Antibody Fv substitutions against a bacterial thioredoxin

The target was thioredoxin from Thermodesulfobacteriota, a small redox protein. The site covered its cysteine pair, the adjoining helix and nearby loops.

Target sequence: MLRSGSTATVVELDDRKFDQVVGHSSLPVLVDFYSPTCGPCRMMAPVIENLARAYAGRAVIAKLDTSRHQMTAARFQIRGVPTLLFFKNNKLVDQVVGAVPQPEIEQRLNVLLS

Starting Fv: VH: QVQLQESGPGLVKPSETLSLTCTVSGGSITARNVFWGWIRQPPGKGLEWIGSILNGEIKSYNPSLKSRVTISVDTSKNQFSLKMNSMTAADTAVYYCARSRDEEEGPGGEKEPVFFDYWGQGTLVTVSS VL: QSALTQPPSVSGAPGQRVAISCTGSSANIGARNSVHWYQQLPRTAPKLLIYGNNKRPSGVPDRFSGSQSGTSASLVITGLQPEDEADYFCQSWGGSSFYLVFGTGTKVTVL

The two are predicted to dock like this:
């Protein structure tokens, strides 16, 4: 069981890396589907960075630019940004549509750690 | 229609904390994808964004002011507030509260930056000993 | 900081056309960020005049128009009226983070 892929920094995904990171993680994975110019996404960016630091070694915190990587966004039927998808054992297990505060995201991540 | 009204003291002593409140009517401060913000304008000068709050919870501040600014909400009163520590004469300005939002993405995936569609009337805050 | 630069003043006679530039950089306007415009009449709060480069909110006359090209934007007033005498500010993203910046402001004088 590997502990790799969980660092104190946010992992930038693209259409090629998505399955490599999400599918091979022994840890829960949070993916922030975002657009660079989206106001709510810009407010969420520091929250995602804080989560990467707080969950280093316990969860993989990642992001994917939907304006550049549309195949993955279509695959998960992303209708708006930001959208947070939660994965465990290569399965989508939870989602949040829209910006939410850090404690709500932490509550959902913590459920996946147990 | 959404209306915003600032309230608070017009005079603050140097080194003290400014506390302003914006009362919102005709809409909810917890409405999704709506930003509530503070902007100031020194006399005879331009506009400076101070900070904004999204969905009543998520905050962002102007980096030059971040160390001394806090924005908070009181959902039961439909109000949001500004606290600014360590006031100096350079902080003398008209303070506005405003609602802002962005629009749906354009054809190339671009979004319009957040724009301020409703403004309060402004309140002059003078910092004087 | 990275304010958007506007001429301090422009003037015109009633009926004339005036244009106000808003100059930024590749990091703000030039990064595919739209520009908004506000009118501030004397002793009043700013009012949204143009959003998304060229869209007018309800109630704004069609003599006001906006455009964006490259790292700059422009507000044009045709058929200038005495009531257009005001300060005008542009606004956009200041960079890639959540950071909003206004232009330096332009006073329009009607002669």
């Amino acid at each position: 069981m590997l502990r790799s892929g969980s660092t104190a920094t946010v992992v930038e995904l693209d259409d090629r890396k998505f399955d490599q990171v999400v599918g091979h993680s022994s840890l829960p994975v949070l993916v922030d589907f975002y657009s660079p110019t989206c106001g709510p996404c810009r407010m969420m960016a520091p929250v995602i960075e804080n989560l990467a630091r707080a969950y280093a070694g316990r969860a993989v915190i990642a992001k994917l630019d939907t304006s550049r990587h549309q195949m993955t966004a279509a695959r998960f039927q992303i209708r708006g940004v930001p959208t947070l998808l939660f994965f465990k054992n290569n399965k989508l297990v939870d989602q949040v549509v829209g910006a939410v505060p850090q404690p709500e995201i932490e509550q959902r991540l913590n459920v996946l750690l147990s | 229609q959404v209306q915003l009204q600032e309230s608070g003291p017009g005079l603050v002593k140097p080194s003290e904390t400014l506390s302003l409140t914006c009362t919102v009517s005709g809409g909810s401060i917890t409405a999704r994808n709506v930003f509530w913000g503070w902007i100031r304008q020194p006399p005879g000068k331009g506009l400076e964004w101070i900070g904004s709050i999204l969905n009543g919870e998520i905050k962002s501040y102007n980096p030059s002011l971040k160390s001394r600014v806090t924005i908070s909400v009181d959902t039961s009163k439909n109000q949001f507030s500004l606290k600014m520590n360590s006031m100096t004469a350079a902080d003398t300005a008209v303070y506005y509260c405003a609602r802002s939002r962005d629009e749906e993405e354009g054809p190339g995936g671009e979004k319009e930056p957040v724009f301020f569609d409703y403004w309060g009337q402004g309140t002059l805050v003078t910092v004087s000993s | 900081q990275s304010a958007l630069t506007q001429p301090p003043s422009v003037s015109g006679a009633p009926g004339q056309r005036v244009a106000i530039s808003c100059t930024g950089s590749s990091a703000n306007i030039g990064a595919r960020n739209s520009v908004h415009w506000y009118q501030q009449l004397p002793r009043t709060a700013p009012k949204l005049l143009i959003y998304g480069n060229n869209k007018r909110p309800s109630g704004v006359p069609d003599r006001f128009s906006g455009s964006q090209s490259g790292t700059s934007a422009s507000l044009v007033i045709t058929g200038l009226q005495p009531e257009d005498e005001a300060d005008y500010f542009c606004q956009s993203w200041g960079g890639s983070s959540f950071y909003l910046v206004f232009g330096t402001g332009t006073k329009v004088t009607v002669l």

All structures and binding outcomes here were computed, and none was measured in an experiment. HC and LC mark the binder's heavy and light chains, each numbered sequentially, and residues without a chain label are the target's.

In the starting model, HC F35 and HC L54 lay against P40 and M43, while the LC CDR3 backbone hydrogen-bonded to R42. Each design was built on the template, the best Fv up to that point.

1. HC R to L at position 32, L to F at position 54 and E to D at position 57 scored below the starting template. HC L32 lost the arginine's hydrogen bond to the V97 backbone. HC F54 kept P40 and M43 and reached A99, HC D57 stayed against P101, and LC N33 gained a hydrogen bond to R42. The lost bond may have outweighed these gains.

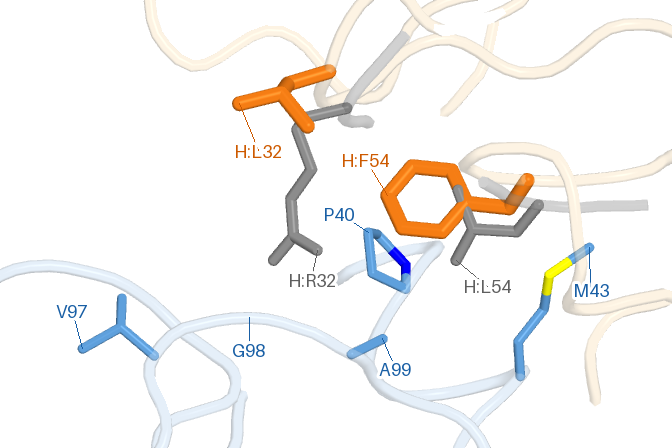
HC L to F at position 54 and R to L at position 32 near P40, M43 and V97, with old side chains gray, new ones orange and target residues blue. The close-ups each come from a single predicted structure, whose polar contacts are dashed; the description keeps to bonds found in a majority of the models.

2. With HC L to E at position 54 and LC S to G at position 96, predicted affinity fell sharply. The model could not place the Fv reliably. HC L54 had covered P40 and M43, a nonpolar patch probably unsuited to a carboxylate, and glycine may have loosened the LC backbone holding R42.

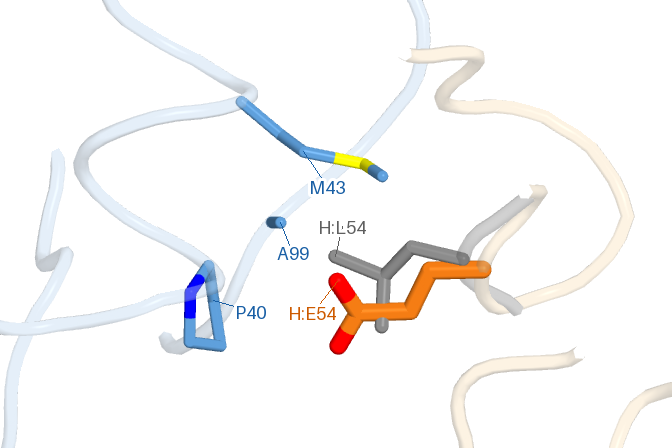
HC L to E at position 54, overlaid on the template's pose beside P40, M43 and A99.

3. LC W to S at position 93, S to K at position 96 and S to Y at position 97 scored about level with the template, which was retained. LC S93 gave up the tryptophan's packing on G39 and R42, and LC positions 96 and 97 lost their backbone bonds to R42, although LC N33 gained a bond to it. LC K96 formed a salt bridge with E49 but approached the similarly charged K63. LC Y97 lay along A45 and P46 and hydrogen-bonded to E49. Gains and losses apparently cancelled.

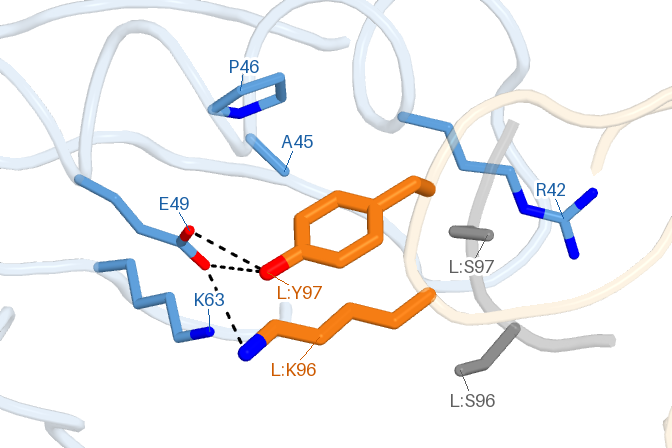
LC S to K at position 96 and S to Y at position 97, with R42, P46, E49 and K63.

4. HC I to L at position 58 was combined with LC S to K at position 96 and S to Y at position 97. The modelled interface improved, and this became the template. HC L58 kept A99 and V100 but left M43 and P101. With LC W93 present, both new LC residues preserved their backbone bonds to R42, and LC N33 bonded to it too. LC Y97 again met A45, P46 and E49. Extending the interface without releasing R42 was a plausible benefit.

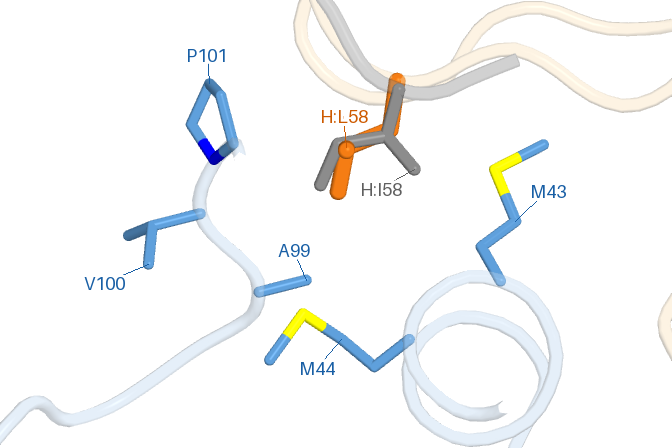
HC I to L at position 58 among M43, A99, V100 and P101.

5. HC L to I at position 54, with LC W to S at position 93 and Y to P at position 97, was far less likely to bind, by the model. No dependable pose emerged. The LC substitutions removed rings that had covered G39, R42 and P46, and isoleucine, branched close to the backbone, may have fitted P40 and M43 poorly.

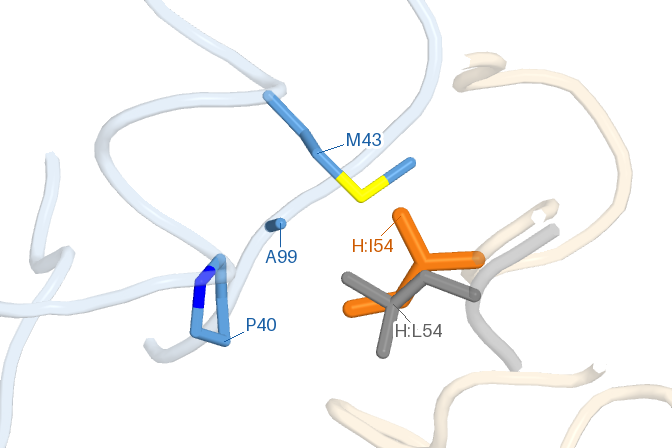
HC L to I at position 54, with P40, M43 and A99.

6. HC F to R at position 35, I to F at position 53 and G to R at position 106 scored far below the template, leaving the binding geometry uncertain. Of the replaced residues, only HC F35 had made substantial contact, with G39, P40 and M43, so a charge on that nonpolar surface was the likeliest cause.

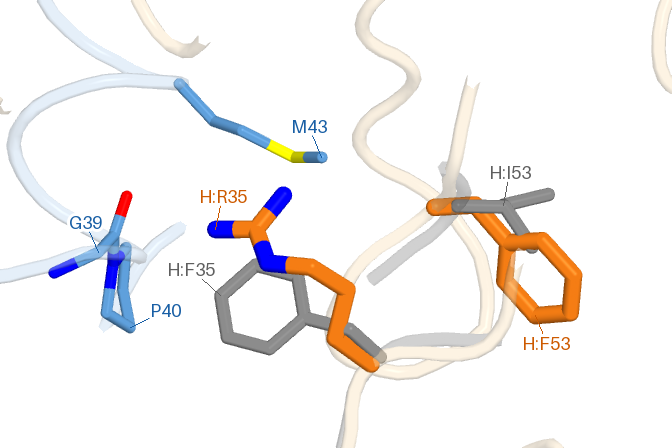
HC F to R at position 35 and I to F at position 53, overlaid on the template's pose near G39, P40 and M43.

7. HC F to L at position 35, D to N at position 102 and E to K at position 105 were together expected to hurt. HC L35 held M43 but lost G39 and P40. HC N102 still rested on P40 and HC K105 still only grazed R79, which pointed to the missing aromatic ring.

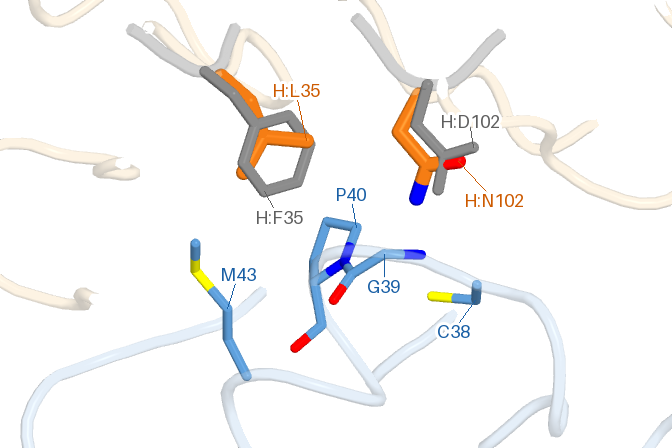
HC F to L at position 35 and D to N at position 102, around G39, P40 and M43.

8. HC G to H at position 109 and LC F to Y at position 98 left predicted affinity essentially unchanged and were not kept. HC position 109 made no lasting contact either way. LC Y98 covered G39, R42 and M43 as phenylalanine had, its hydroxyl apparently adding little.

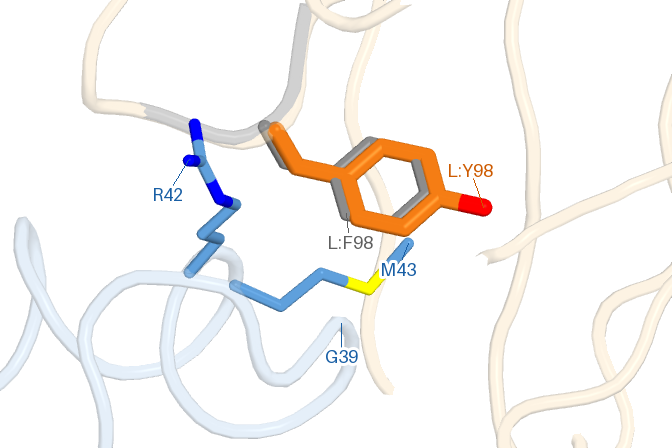
LC F to Y at position 98 beside G39, R42 and M43.

9. After HC L to I at position 58, HC E to D at position 112 and LC W to E at position 93, the modelled interface deteriorated. HC I58 regained M43 and P101, and HC D112 brushed T37 and G39. LC E93 exchanged aromatic packing for a salt bridge with R42, while LC K96 and LC Y97 lost their backbone bonds to that arginine and the lysine neared K63. The new ion pair seemed insufficient compensation.

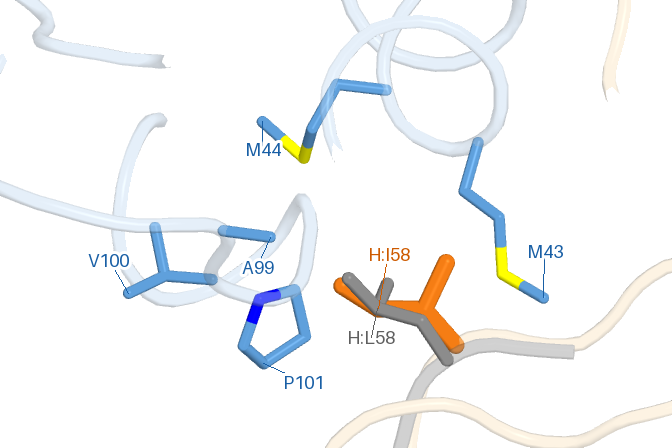
HC L to I at position 58, with M43, A99, V100 and P101.

10. HC D to E at position 102, with LC G to T at position 95 and K to L at position 96, was expected to hurt badly. HC E102 kept P40 and added C38 and a bond to the G39 backbone. However, LC positions 95 to 97 all lost their backbone bonds to R42, and LC R32, now against P36, came near the positive R68. Threonine may have disfavored a loop shape that glycine allowed.

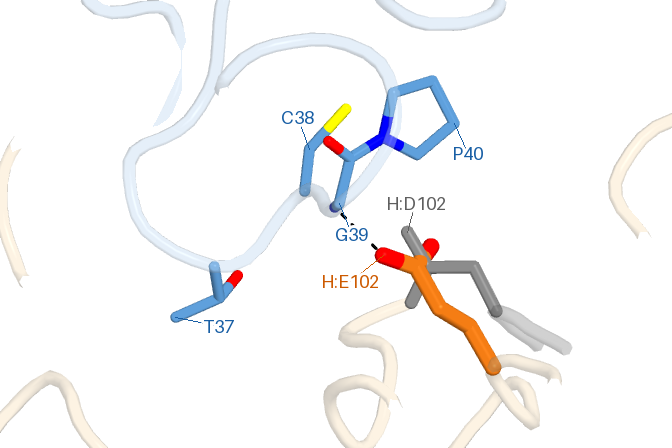
HC D to E at position 102 next to C38, G39 and P40.

11. With HC L to T at position 58, HC D to N at position 102 and LC G to T at position 95, predicted affinity fell steeply. No trustworthy complex was obtained. The smaller, polar HC T58 probably covered A99 and V100 less well, and LC T95 may again have disturbed the loop around R42.

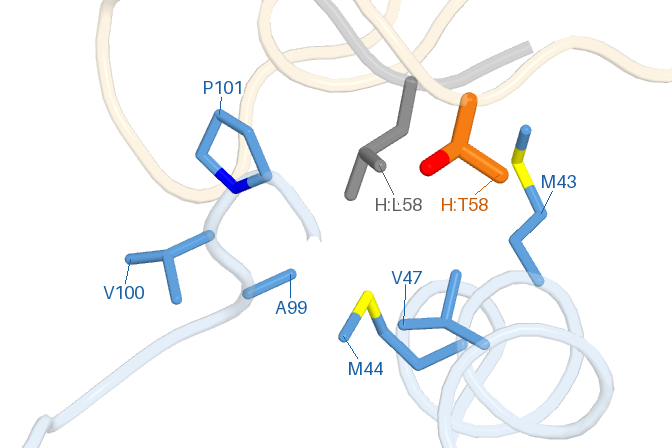
HC L to T at position 58 near M43, A99 and V100.

12. HC D to V at position 102, K to G at position 111 and P to G at position 113 scored above the template and replaced it. HC V102 met P40 as aspartate had, but with a nonpolar side chain that plausibly suited proline better. The glycines, like their predecessors, only skimmed T37, though they may have let the loop resettle. HC L58 reached M43 and LC W93 bonded to the T37 backbone, while LC Y97 lost A45 and its bond to E49.

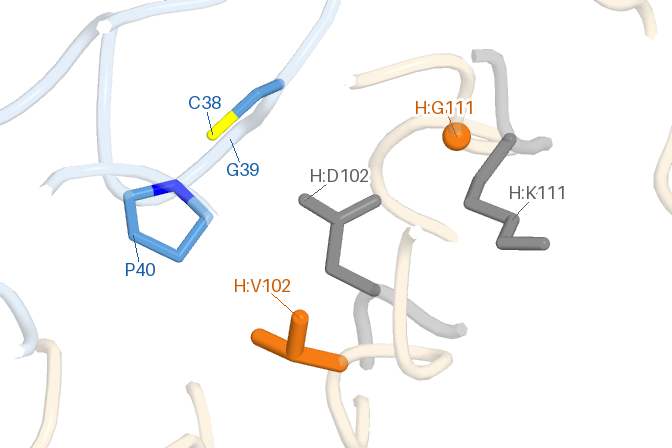
HC D to V at position 102 and K to G at position 111, with C38, G39 and P40.

13. HC L to G at position 54 and G to N at position 106 made binding much less likely, by the model. HC G54 had no side chain to cover P40 and M43, HC E57 left P101, and HC N106 merely brushed V81. New HC P107 contacts with S67, I78 and R79 apparently could not offset the uncovered patch.

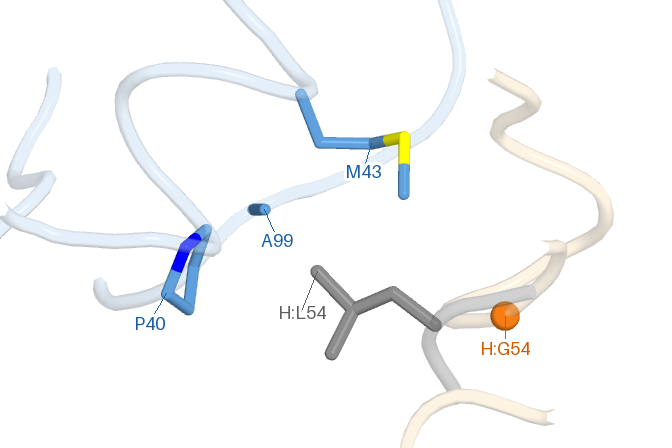
HC L to G at position 54 opposite P40, M43 and A99.

14. HC I to F at position 53, HC E to R at position 110 and LC K to S at position 96 scored below the template. Both new HC residues made only glancing contact, and HC P107 settled against I78 and R79. LC S96 lost the backbone bond to R42, a possible cause, although serine had made that bond in the starting Fv.

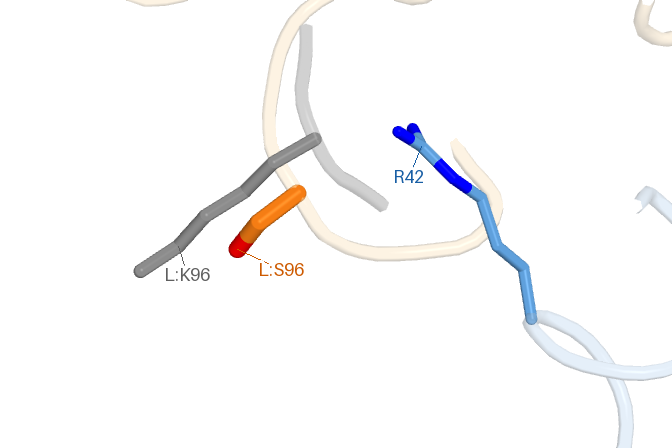
LC K to S at position 96 beside R42.

15. With HC F to Y at position 35 and LC Y to G at position 97, predicted affinity rose, and both were kept. HC Y35 held G39 and M43 but not P40, and LC G97 maintained the backbone bond to R42. HC E104 gained C38 and a bond to the G39 backbone, and HC P107 met R79. Meanwhile HC L58 left M43, and the bonds from HC G109 to S35 and LC W93 to T37 disappeared. These mixed changes did not clearly explain the gain.

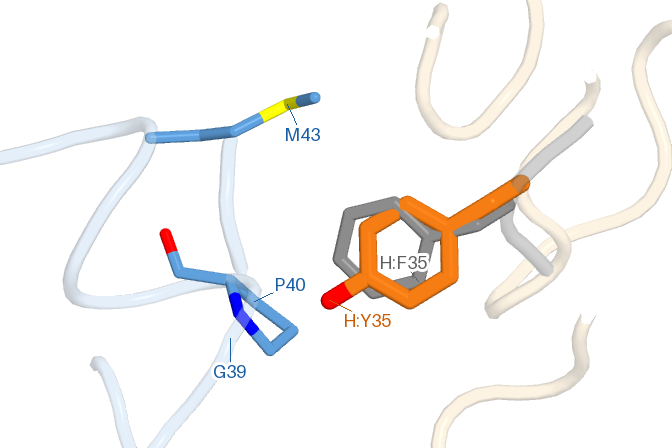
HC F to Y at position 35, with G39, P40 and M43.

Design 15 was the best overall and scored far above the start, with a confidently modelled interface. It carried the substituted residues HC Y35, HC L58, HC V102, HC G111, HC G113, LC K96 and LC G97.

Final Fv: VH: QVQLQESGPGLVKPSETLSLTCTVSGGSITARNVYWGWIRQPPGKGLEWIGSILNGELKSYNPSLKSRVTISVDTSKNQFSLKMNSMTAADTAVYYCARSRVEEEGPGGEGEGVFFDYWGQGTLVTVSS VL: QSALTQPPSVSGAPGQRVAISCTGSSANIGARNSVHWYQQLPRTAPKLLIYGNNKRPSGVPDRFSGSQSGTSASLVITGLQPEDEADYFCQSWGGKGFYLVFGTGTKVTVL

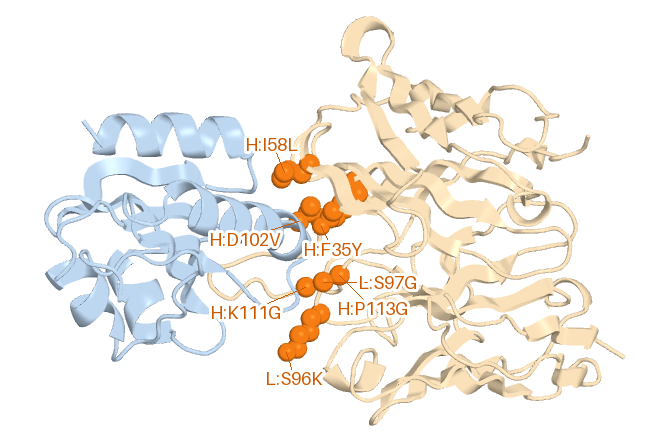
The final complex, with the target pale blue, the binder pale orange and side chains that differ from the start as orange spheres.

Every design combined substitutions, so preferences at single positions remained inferences. The predictions favored largely nonpolar cover over G39, P40 and M43: an aromatic ring at HC 35 and LC 98, leucine at HC 54 and valine at HC 102. Leucine at HC 58 extended that cover to A99 and V100. At the edges, HC R32 bonded to the A99 backbone, and HC CDR3 bonded to S35, G39 and T66.

They also favored holding R42 with the backbone of LC 95 to 97, flanked by LC W93 and LC F98. Glycine at LC 95 and lysine at LC 96 accompanied every improvement, whereas LC 97 made its bond as serine, tyrosine or glycine. The model disfavored designs with charged or smaller side chains at HC 35 or HC 54, isoleucine at HC 54, or threonine at LC 95. New contacts made at the expense of the backbone bonds to R42 never raised predicted affinity.